Target, UPF0235 protein ENV53_11625 from a Candidatus Aminicenantes bacterium: MKKIRSEAETLLFKVRVKTKSSRPGVEVLGNDELLVRVRAAPERGQANEELCQLLARYFNRPRQAVTIISGVTSSSKRVVIEGVESASKPASGGKK

Starting antibody Fv, with heavy (HC) and light (LC) chains each numbered sequentially: VH: QVQLVQSGAEVKKPGASVKVSCKASGYTFTGYSIHWVRQAPGQGLEYMGWISFDSGRTNYAQKFQGRVTMTRDTSISTVYMEVRRLRSDDTAVYYCATIMNGKAVWGQGTLVTVSS VL: DIVMTQSPSSLSASVGDRVTITCRASQNVNELVHWYQHEPGKAPKLLIYAATVLQGGVTSRFSGSGSGTDFTLTISTLQPEDFATYYCLQSYSYPRTFGGGTKVDIK

Computed backbone of the complex, before any changes:
Amino acid sequence: MKKIRSEAETLLFKVRVKTKSSRPGVEVLGNDELLVRVRAAPERGQANEELCQLLARYFNRPRQAVTIISGVTSSSKRVVIEGVESASKPASGGKK
Amino acid sequence: QVQLVQSGAEVKKPGASVKVSCKASGYTFTGYSIHWVRQAPGQGLEYMGWISFDSGRTNYAQKFQGRVTMTRDTSISTVYMEVRRLRSDDTAVYYCATIMNGKAVWGQGTLVTVSS
Amino acid sequence: DIVMTQSPSSLSASVGDRVTITCRASQNVNELVHWYQHEPGKAPKLLIYAATVLQGGVTSRFSGSGSGTDFTLTISTLQPEDFATYYCLQSYSYPRTFGGGTKVDIK
Repeated sequence: MKKIRSEAETLLFKVRVKTKSSRPGVEVLGNDELLVRVRAAPERGQANEELCQLLARYFNRPRQAVTIISGVTSSSKRVVIEGVESASKPASGGKK
Repeated sequence: QVQLVQSGAEVKKPGASVKVSCKASGYTFTGYSIHWVRQAPGQGLEYMGWISFDSGRTNYAQKFQGRVTMTRDTSISTVYMEVRRLRSDDTAVYYCATIMNGKAVWGQGTLVTVSS
Repeated sequence: DIVMTQSPSSLSASVGDRVTITCRASQNVNELVHWYQHEPGKAPKLLIYAATVLQGGVTSRFSGSGSGTDFTLTISTLQPEDFATYYCLQSYSYPRTFGGGTKVDIK
């Protein structure tokens, strides 16, 4: 069976969050795990919103494609990203 | 208050084609994939495929490969789904849908009836 | 394509019963299974996103569980308004695929 086009995918990551970072960004830790550094303090809402914005930019998706499904108040979260095309999936150990 | 508004019901003969539209109201489809699902009378939900609004890339479930074409018009926030060479078992309600903030947003459905 | 095997295909239950509907994926889909309620004449209604996340506006009588290949939707105390057909949907791999549905009839 041959597919004609690339697929959009729904991805699920375990995300470890570091707050108060001077170098915000996304780092792939492998096996569907990400480290995300945010500038915001761990105050409720701000760090989570920055996290979702960074992930949306990393995967080239709108903000509304990113949903925290567990760990809202924890530094270890599970996050779903909708509509990720195969070409934009992070490689193991890759960075952006 | 986002809505997906679909075109009206259609009655077609076998062998014809039908083109159903799905228009976003209250936002644009920018950055989203739009999915199509149908339900024939007395049957379950059947996934047909999707289109990426930004790139126009599509993926069709194997059953529909070769008979279905999805397109979009970015200037009016509209996607189209066309089924060619219609058969009586293509009679169904056709839905468009997308996921926003972990929530499903569905069109109202479009009944397509195929009869001789 | 990933096959979602849903059981039972139908059931009859009384108001107040605990109802359990299962869905098995033909391969690992992580937590990327969603549960829909479908009533004739309406668009499907999302109940549970990503196996366990109850959607806003959905009664807490509904809950979901599972990961990997085995998933469950539970209605803790069946009410007359729960008369509908329920579908699981996987979004792990394209094409997305629905389970065959479970029609719940209330006696």

All structures and changes in binding described here were computed, and none was measured.

## Candidate 1

HC Gly31 to Lys, LC Tyr49 to Trp and LC Tyr92 to Leu were combined in the starting design, the first template. HC Gly31 had hydrogen-bonded through its backbone to target Arg61, and LC Tyr92 had grazed target Thr10. LC Tyr49, a framework residue, had covered target Ile69, Val80 and Glu82, hydrogen-bonding to the last. Predicted binding was far weaker. No reliable complex emerged, and no single swap could be blamed.

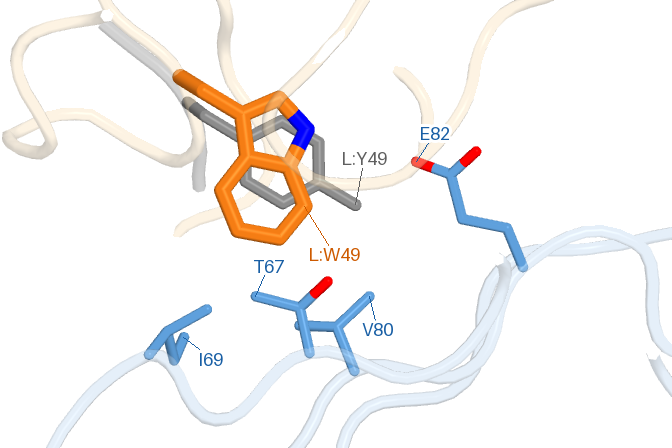
LC Tyr49 to Trp near target Ile69, Val80 and Glu82, with the old side chain gray, the new one orange and target residues blue. Dashes in these pictures mark polar contacts in a single prediction; some don't hold up in repeat predictions, and the text doesn't count them.

## Candidate 2

HC Arg57 to Leu replaced a CDR-H2 residue that lay against target Glu85 in a salt bridge. The candidate came out far behind in the prediction, with no dependable binding mode. This template may have needed a polar partner for Glu85 here, which leucine cannot supply.

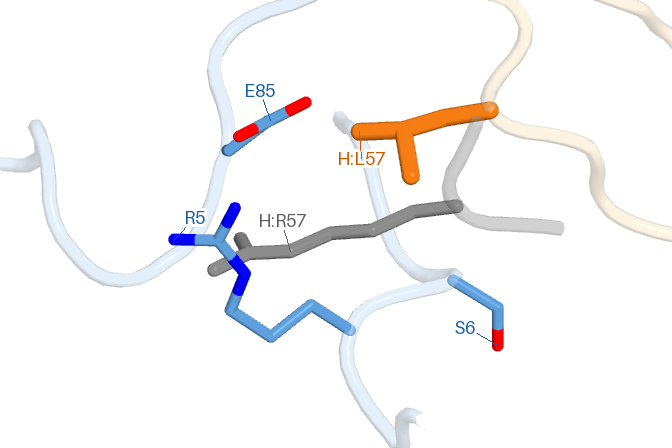
HC Arg57 to Leu near target Glu85.

## Candidate 3

LC Arg96 to Phe, in CDR-L3, removed a hydrogen bond to target Thr10 and a salt bridge to Glu82. The swap was predicted to be severely damaging. Its placement was uncertain, but a rigid, nonpolar ring probably suited these polar neighbors poorly.

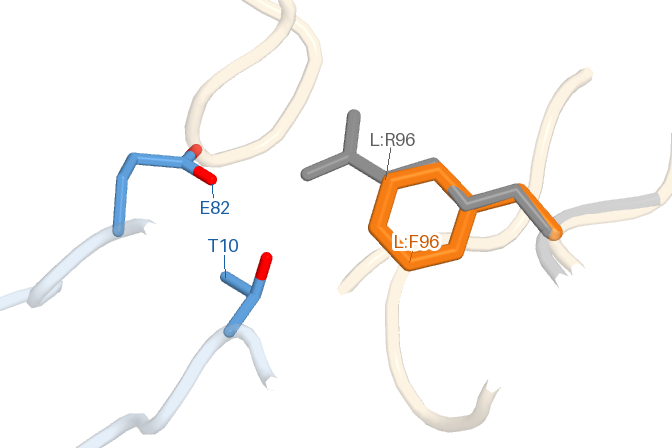
LC Arg96 to Phe, overlaid on the template's pose, near target Thr10 and Glu82.

## Candidate 4

HC Ser52 to Arg and HC Thr58 to Ile accompanied LC Arg96 to Val. The serine had brushed target Glu85, the threonine had no lasting contact, and the arginine had engaged target Thr10 and Glu82. The modelled interface deteriorated.

HC Arg52 bonded to target Glu85 and the Gly83 backbone but approached the like-charged Arg61. Neither HC Ile58 nor LC Val96 held a contact. The antibody shifted, losing the backbone bond between HC Asn101 and target Gln64. Such losses may have outweighed the new bonds.

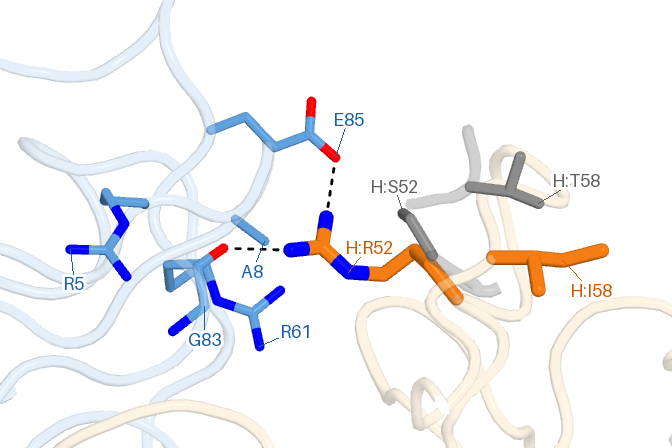
HC Ser52 to Arg and Thr58 to Ile near target Arg61, Gly83 and Glu85.

## Candidate 5

HC Tyr32 to Asp, HC Arg57 to Lys and LC Tyr94 to Val were tested together. The original residues had touched target Pro62, Glu85, and the Glu7/Glu9 pair, respectively. Predicted binding was stronger, and this candidate became the template.

LC Val94 formed a backbone-to-backbone hydrogen bond with target Glu7 and rested against Ala8 and Glu9. HC Asp32 had no stable partner, while HC Lys57 only skimmed target Glu85 and Ser86. Removing a bulky ring may have let CDR-L3 approach the target loop, although no swap was isolated.

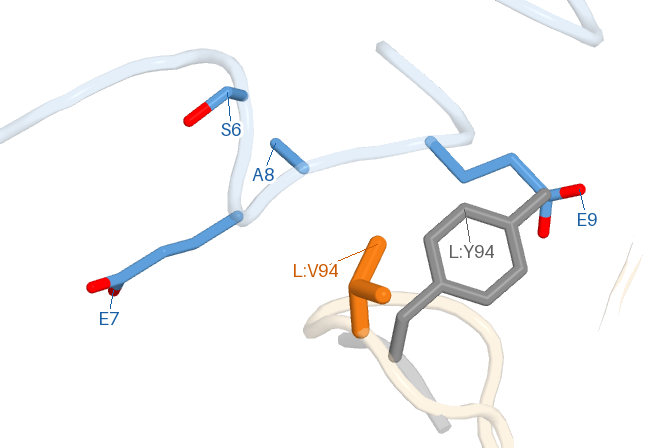
LC Tyr94 to Val near target Glu7, Ala8 and Glu9.

## Candidate 6

HC Ser33 to His enlarged a CDR-H1 residue that had scarcely reached target Glu9, Arg61 and Gly83. The swap was predicted to boost binding and was carried forward.

The histidine lay against target Gly83 and Glu85, hydrogen-bonding to both, in Gly83's case through the backbone. Its polar ring plausibly filled a gap that serine left open. New hydrogen bonds also joined HC Asp32 to target Gln64 and the LC Ser91 backbone to that of target Thr10.

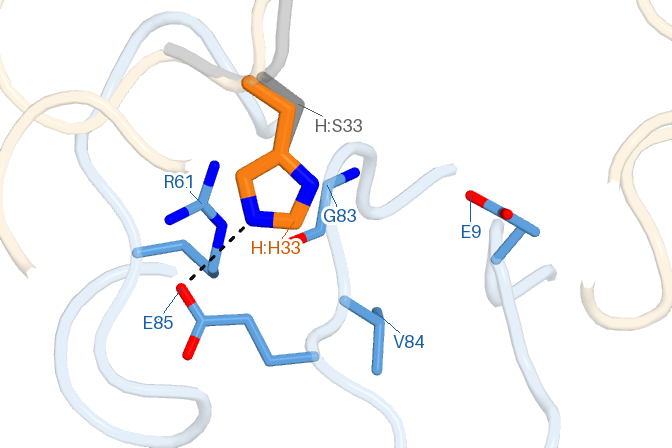
HC Ser33 to His near target Gly83 and Glu85.

## Candidate 7

LC Tyr92 to Phe removed the hydroxyl from a residue that now leaned on target Arg5 and bonded to it through the backbone. Predicted binding was essentially unchanged, and the template stayed. Phenylalanine kept both contacts, suggesting that the hydroxyl was dispensable, though HC Asp32 lost its bond to target Gln64.

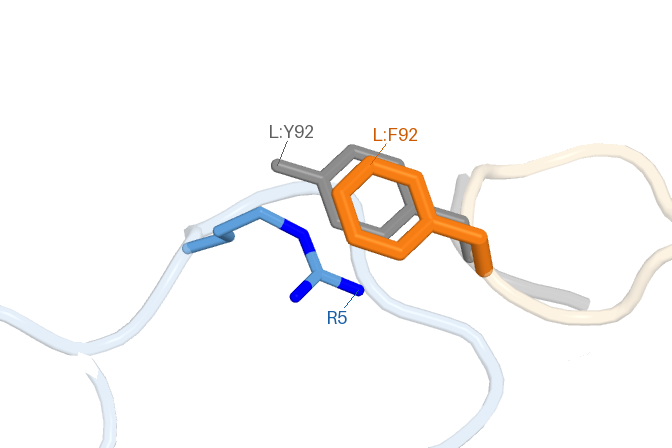
LC Tyr92 to Phe near target Arg5.

## Candidate 8

LC Tyr49 to Arg replaced the ring that covered target Ile69 and Val80 and hydrogen-bonded to Glu82. The modelled interface deteriorated sharply.

Arginine formed a salt bridge with Glu82 but gave up the hydrophobic contacts, and HC His33 lost its bond to target Gly83. A charge pair apparently could not replace tyrosine's fit on these nonpolar strand residues.

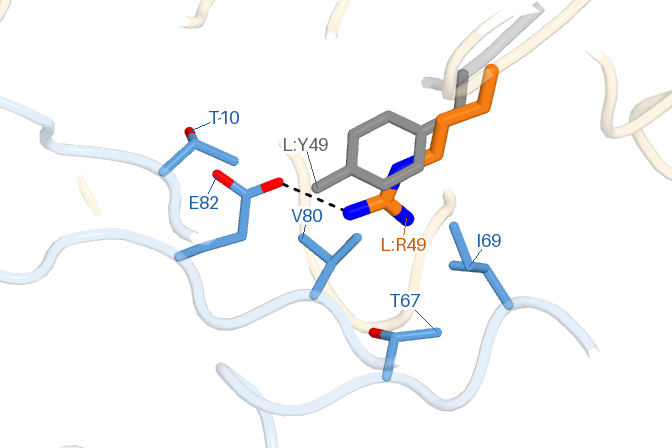
LC Tyr49 to Arg near target Ile69, Val80 and Glu82.

## Candidate 9

LC Val94 to Arg altered a residue that touched target Glu7 and Glu9 and shared a backbone bond with Glu7. The candidate came out ahead in the prediction and became the template.

Arginine retained the backbone bond, formed a salt bridge with target Glu9 and hydrogen-bonded to the Val84 backbone. LC Tyr92 also gained a backbone bond with target Glu9. A long, positive side chain probably suited this acidic loop while reaching across to a second one.

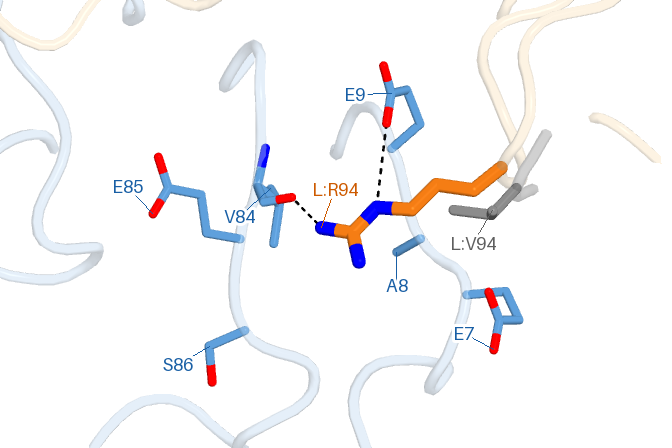
LC Val94 to Arg near target Glu7, Glu9 and Val84.

## Candidate 10

HC Lys57 to Leu removed a hydrogen bond to the backbone of target Glu85. The swap was predicted to be tolerated, without displacing the template. Leucine rested against Glu85 instead. Unlike in candidate 2, HC His33 now also held that glutamate, which may have made position 57 less critical.

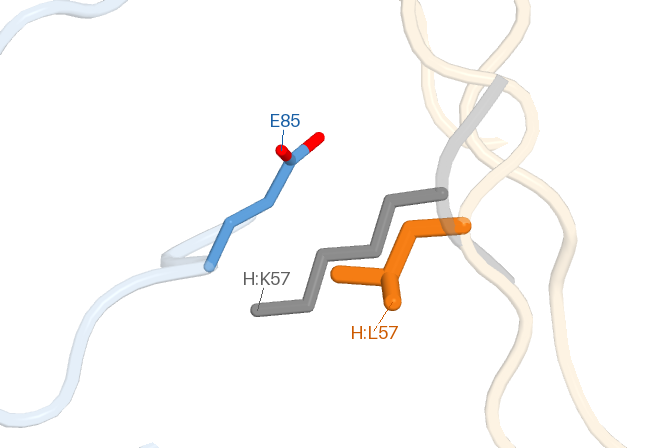
HC Lys57 to Leu near target Glu85.

## Candidate 11

HC Met100 to Ile joined two CDR-L2 swaps, LC Val53 to Leu and LC Gln55 to Thr. The methionine had grazed target Gln64, the valine had touched Ile69, and the glutamine had no regular partner. The candidate came out about level in the prediction and was set aside.

HC Ile100 settled against target Gln64, LC Leu53 kept the Ile69 contact, and LC Thr55 remained unengaged. Nearby packing was reshuffled, apparently without net benefit.

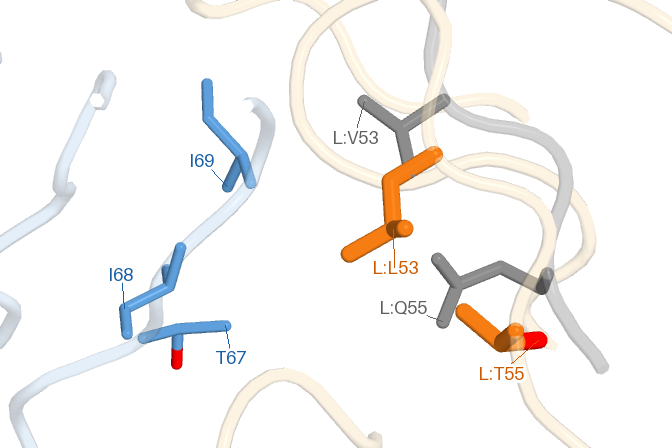
LC Val53 to Leu and Gln55 to Thr near target Ile69.

## Candidate 12

HC Gly31 to Glu added a side chain where the backbone bonded to target Arg61. Predicted binding held steady, as did the template. Glutamate kept that bond and touched target Pro62. HC Asp32 exchanged its hydrogen bond to target Gln64 for a salt bridge with Arg61, perhaps an even trade.

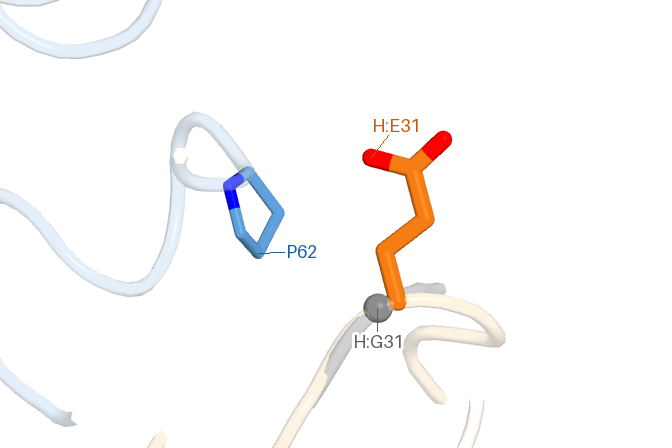
HC Gly31 to Glu near target Pro62.

## Candidate 13

LC Thr52 to Ile changed a CDR-L2 residue with no persistent target contact. The swap was predicted to be neutral and was not retained. Isoleucine likewise found no partner, which likely explained the result, although LC Ala50 gained contact with target Ile69.

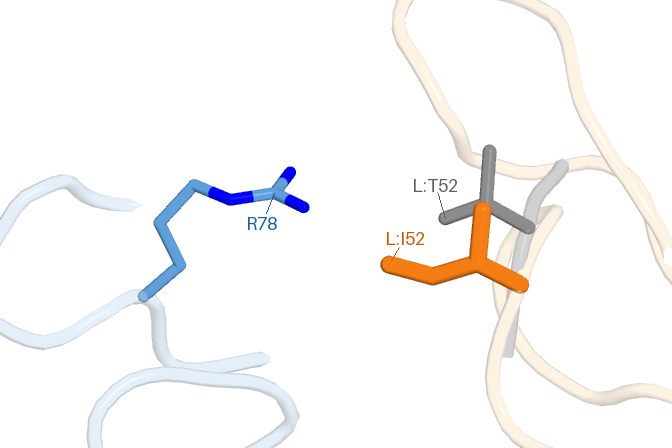
LC Thr52 to Ile near target Arg78.

## Candidate 14

LC Arg96 to Gln neutralized a residue that now formed salt bridges with target Glu9 and Glu82. The modelled interface fared about as well as before, and the template was kept.

Glutamine still lay against Glu9, but both salt bridges disappeared, along with backbone bonds from LC Ser91 to target Thr10 and LC Tyr92 to target Glu9. The contacts did not explain this tolerance. A flexible polar residue may have sufficed with LC Arg94 nearby.

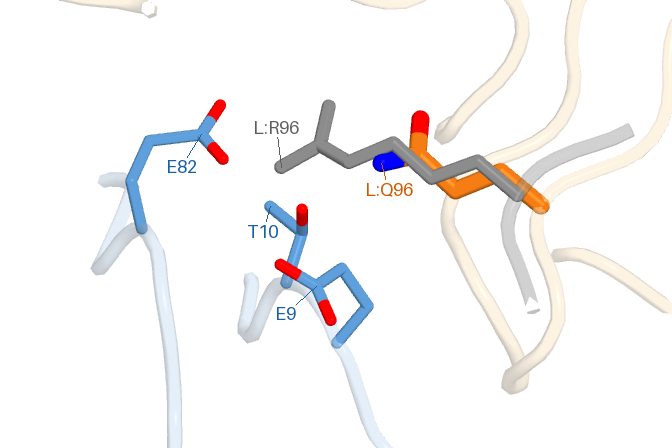
LC Arg96 to Gln near target Glu9, Thr10 and Glu82.

## Candidate 15

LC Leu32 to Ile, LC Arg94 to Lys and LC Arg96 to Glu were combined. The leucine had touched target Thr10 and Leu12. LC Arg94 had bonded to target Glu7, Glu9 and Val84, and LC Arg96 to Glu9 and Glu82. The swaps were predicted to diminish binding greatly and were discarded.

No credible complex was obtained. Repulsion between LC Glu96 and target Glu9 and Glu82 was a plausible cause, but that swap was not tested alone.

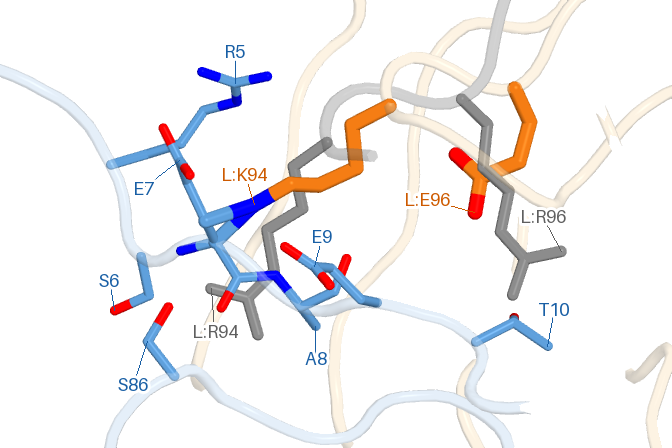
LC Arg94 to Lys and Arg96 to Glu near target Glu7, Glu9 and Thr10.

## What the predictions favored

Candidate 9 was the best overall, with far stronger predicted binding than the start. It carried HC Tyr32 to Asp, HC Ser33 to His, HC Arg57 to Lys and LC Tyr94 to Arg.

Final sequence: VH: QVQLVQSGAEVKKPGASVKVSCKASGYTFTGDHIHWVRQAPGQGLEYMGWISFDSGKTNYAQKFQGRVTMTRDTSISTVYMEVRRLRSDDTAVYYCATIMNGKAVWGQGTLVTVSS VL: DIVMTQSPSSLSASVGDRVTITCRASQNVNELVHWYQHEPGKAPKLLIYAATVLQGGVTSRFSGSGSGTDFTLTISTLQPEDFATYYCLQSYSRPRTFGGGTKVDIK

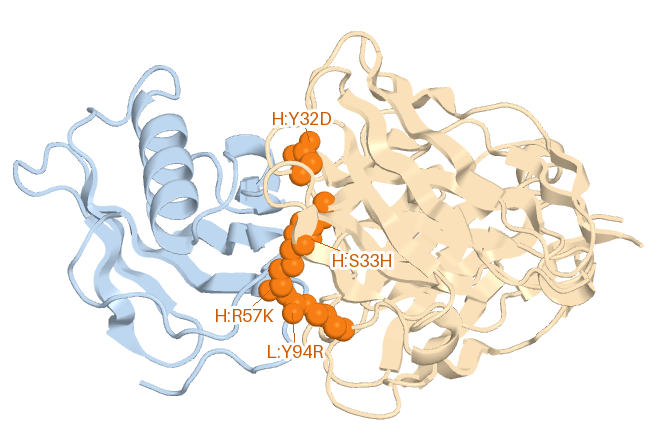
The final complex, with the target pale blue, the binder pale orange and side chains that differ from the start as orange spheres.

The predictions favored polar and positive partners for the target's acidic loops: histidine at HC 33 for Gly83 and Glu85, and arginine at LC 94 for Glu9 and the Val84 backbone. On the target's strands they favored tyrosine at LC 49, covering Ile69 and Val80 while bonding to Glu82. LC 96 accepted arginine or, in the improved template, glutamine. Backbone bonds from CDR-L3 to target Glu7, Glu9 and Thr10, and from CDR-H3 to Gln64 and Thr67, also supported the modelled interface.

Conservative swaps at the edges brought no predicted gain. The predictions argued against arginine at LC 49, phenylalanine at LC 96, and leucine at HC 57 in the starting context. Less certainly, they also disfavored valine or an acidic residue at LC 96 and added positive charge beside target Arg61.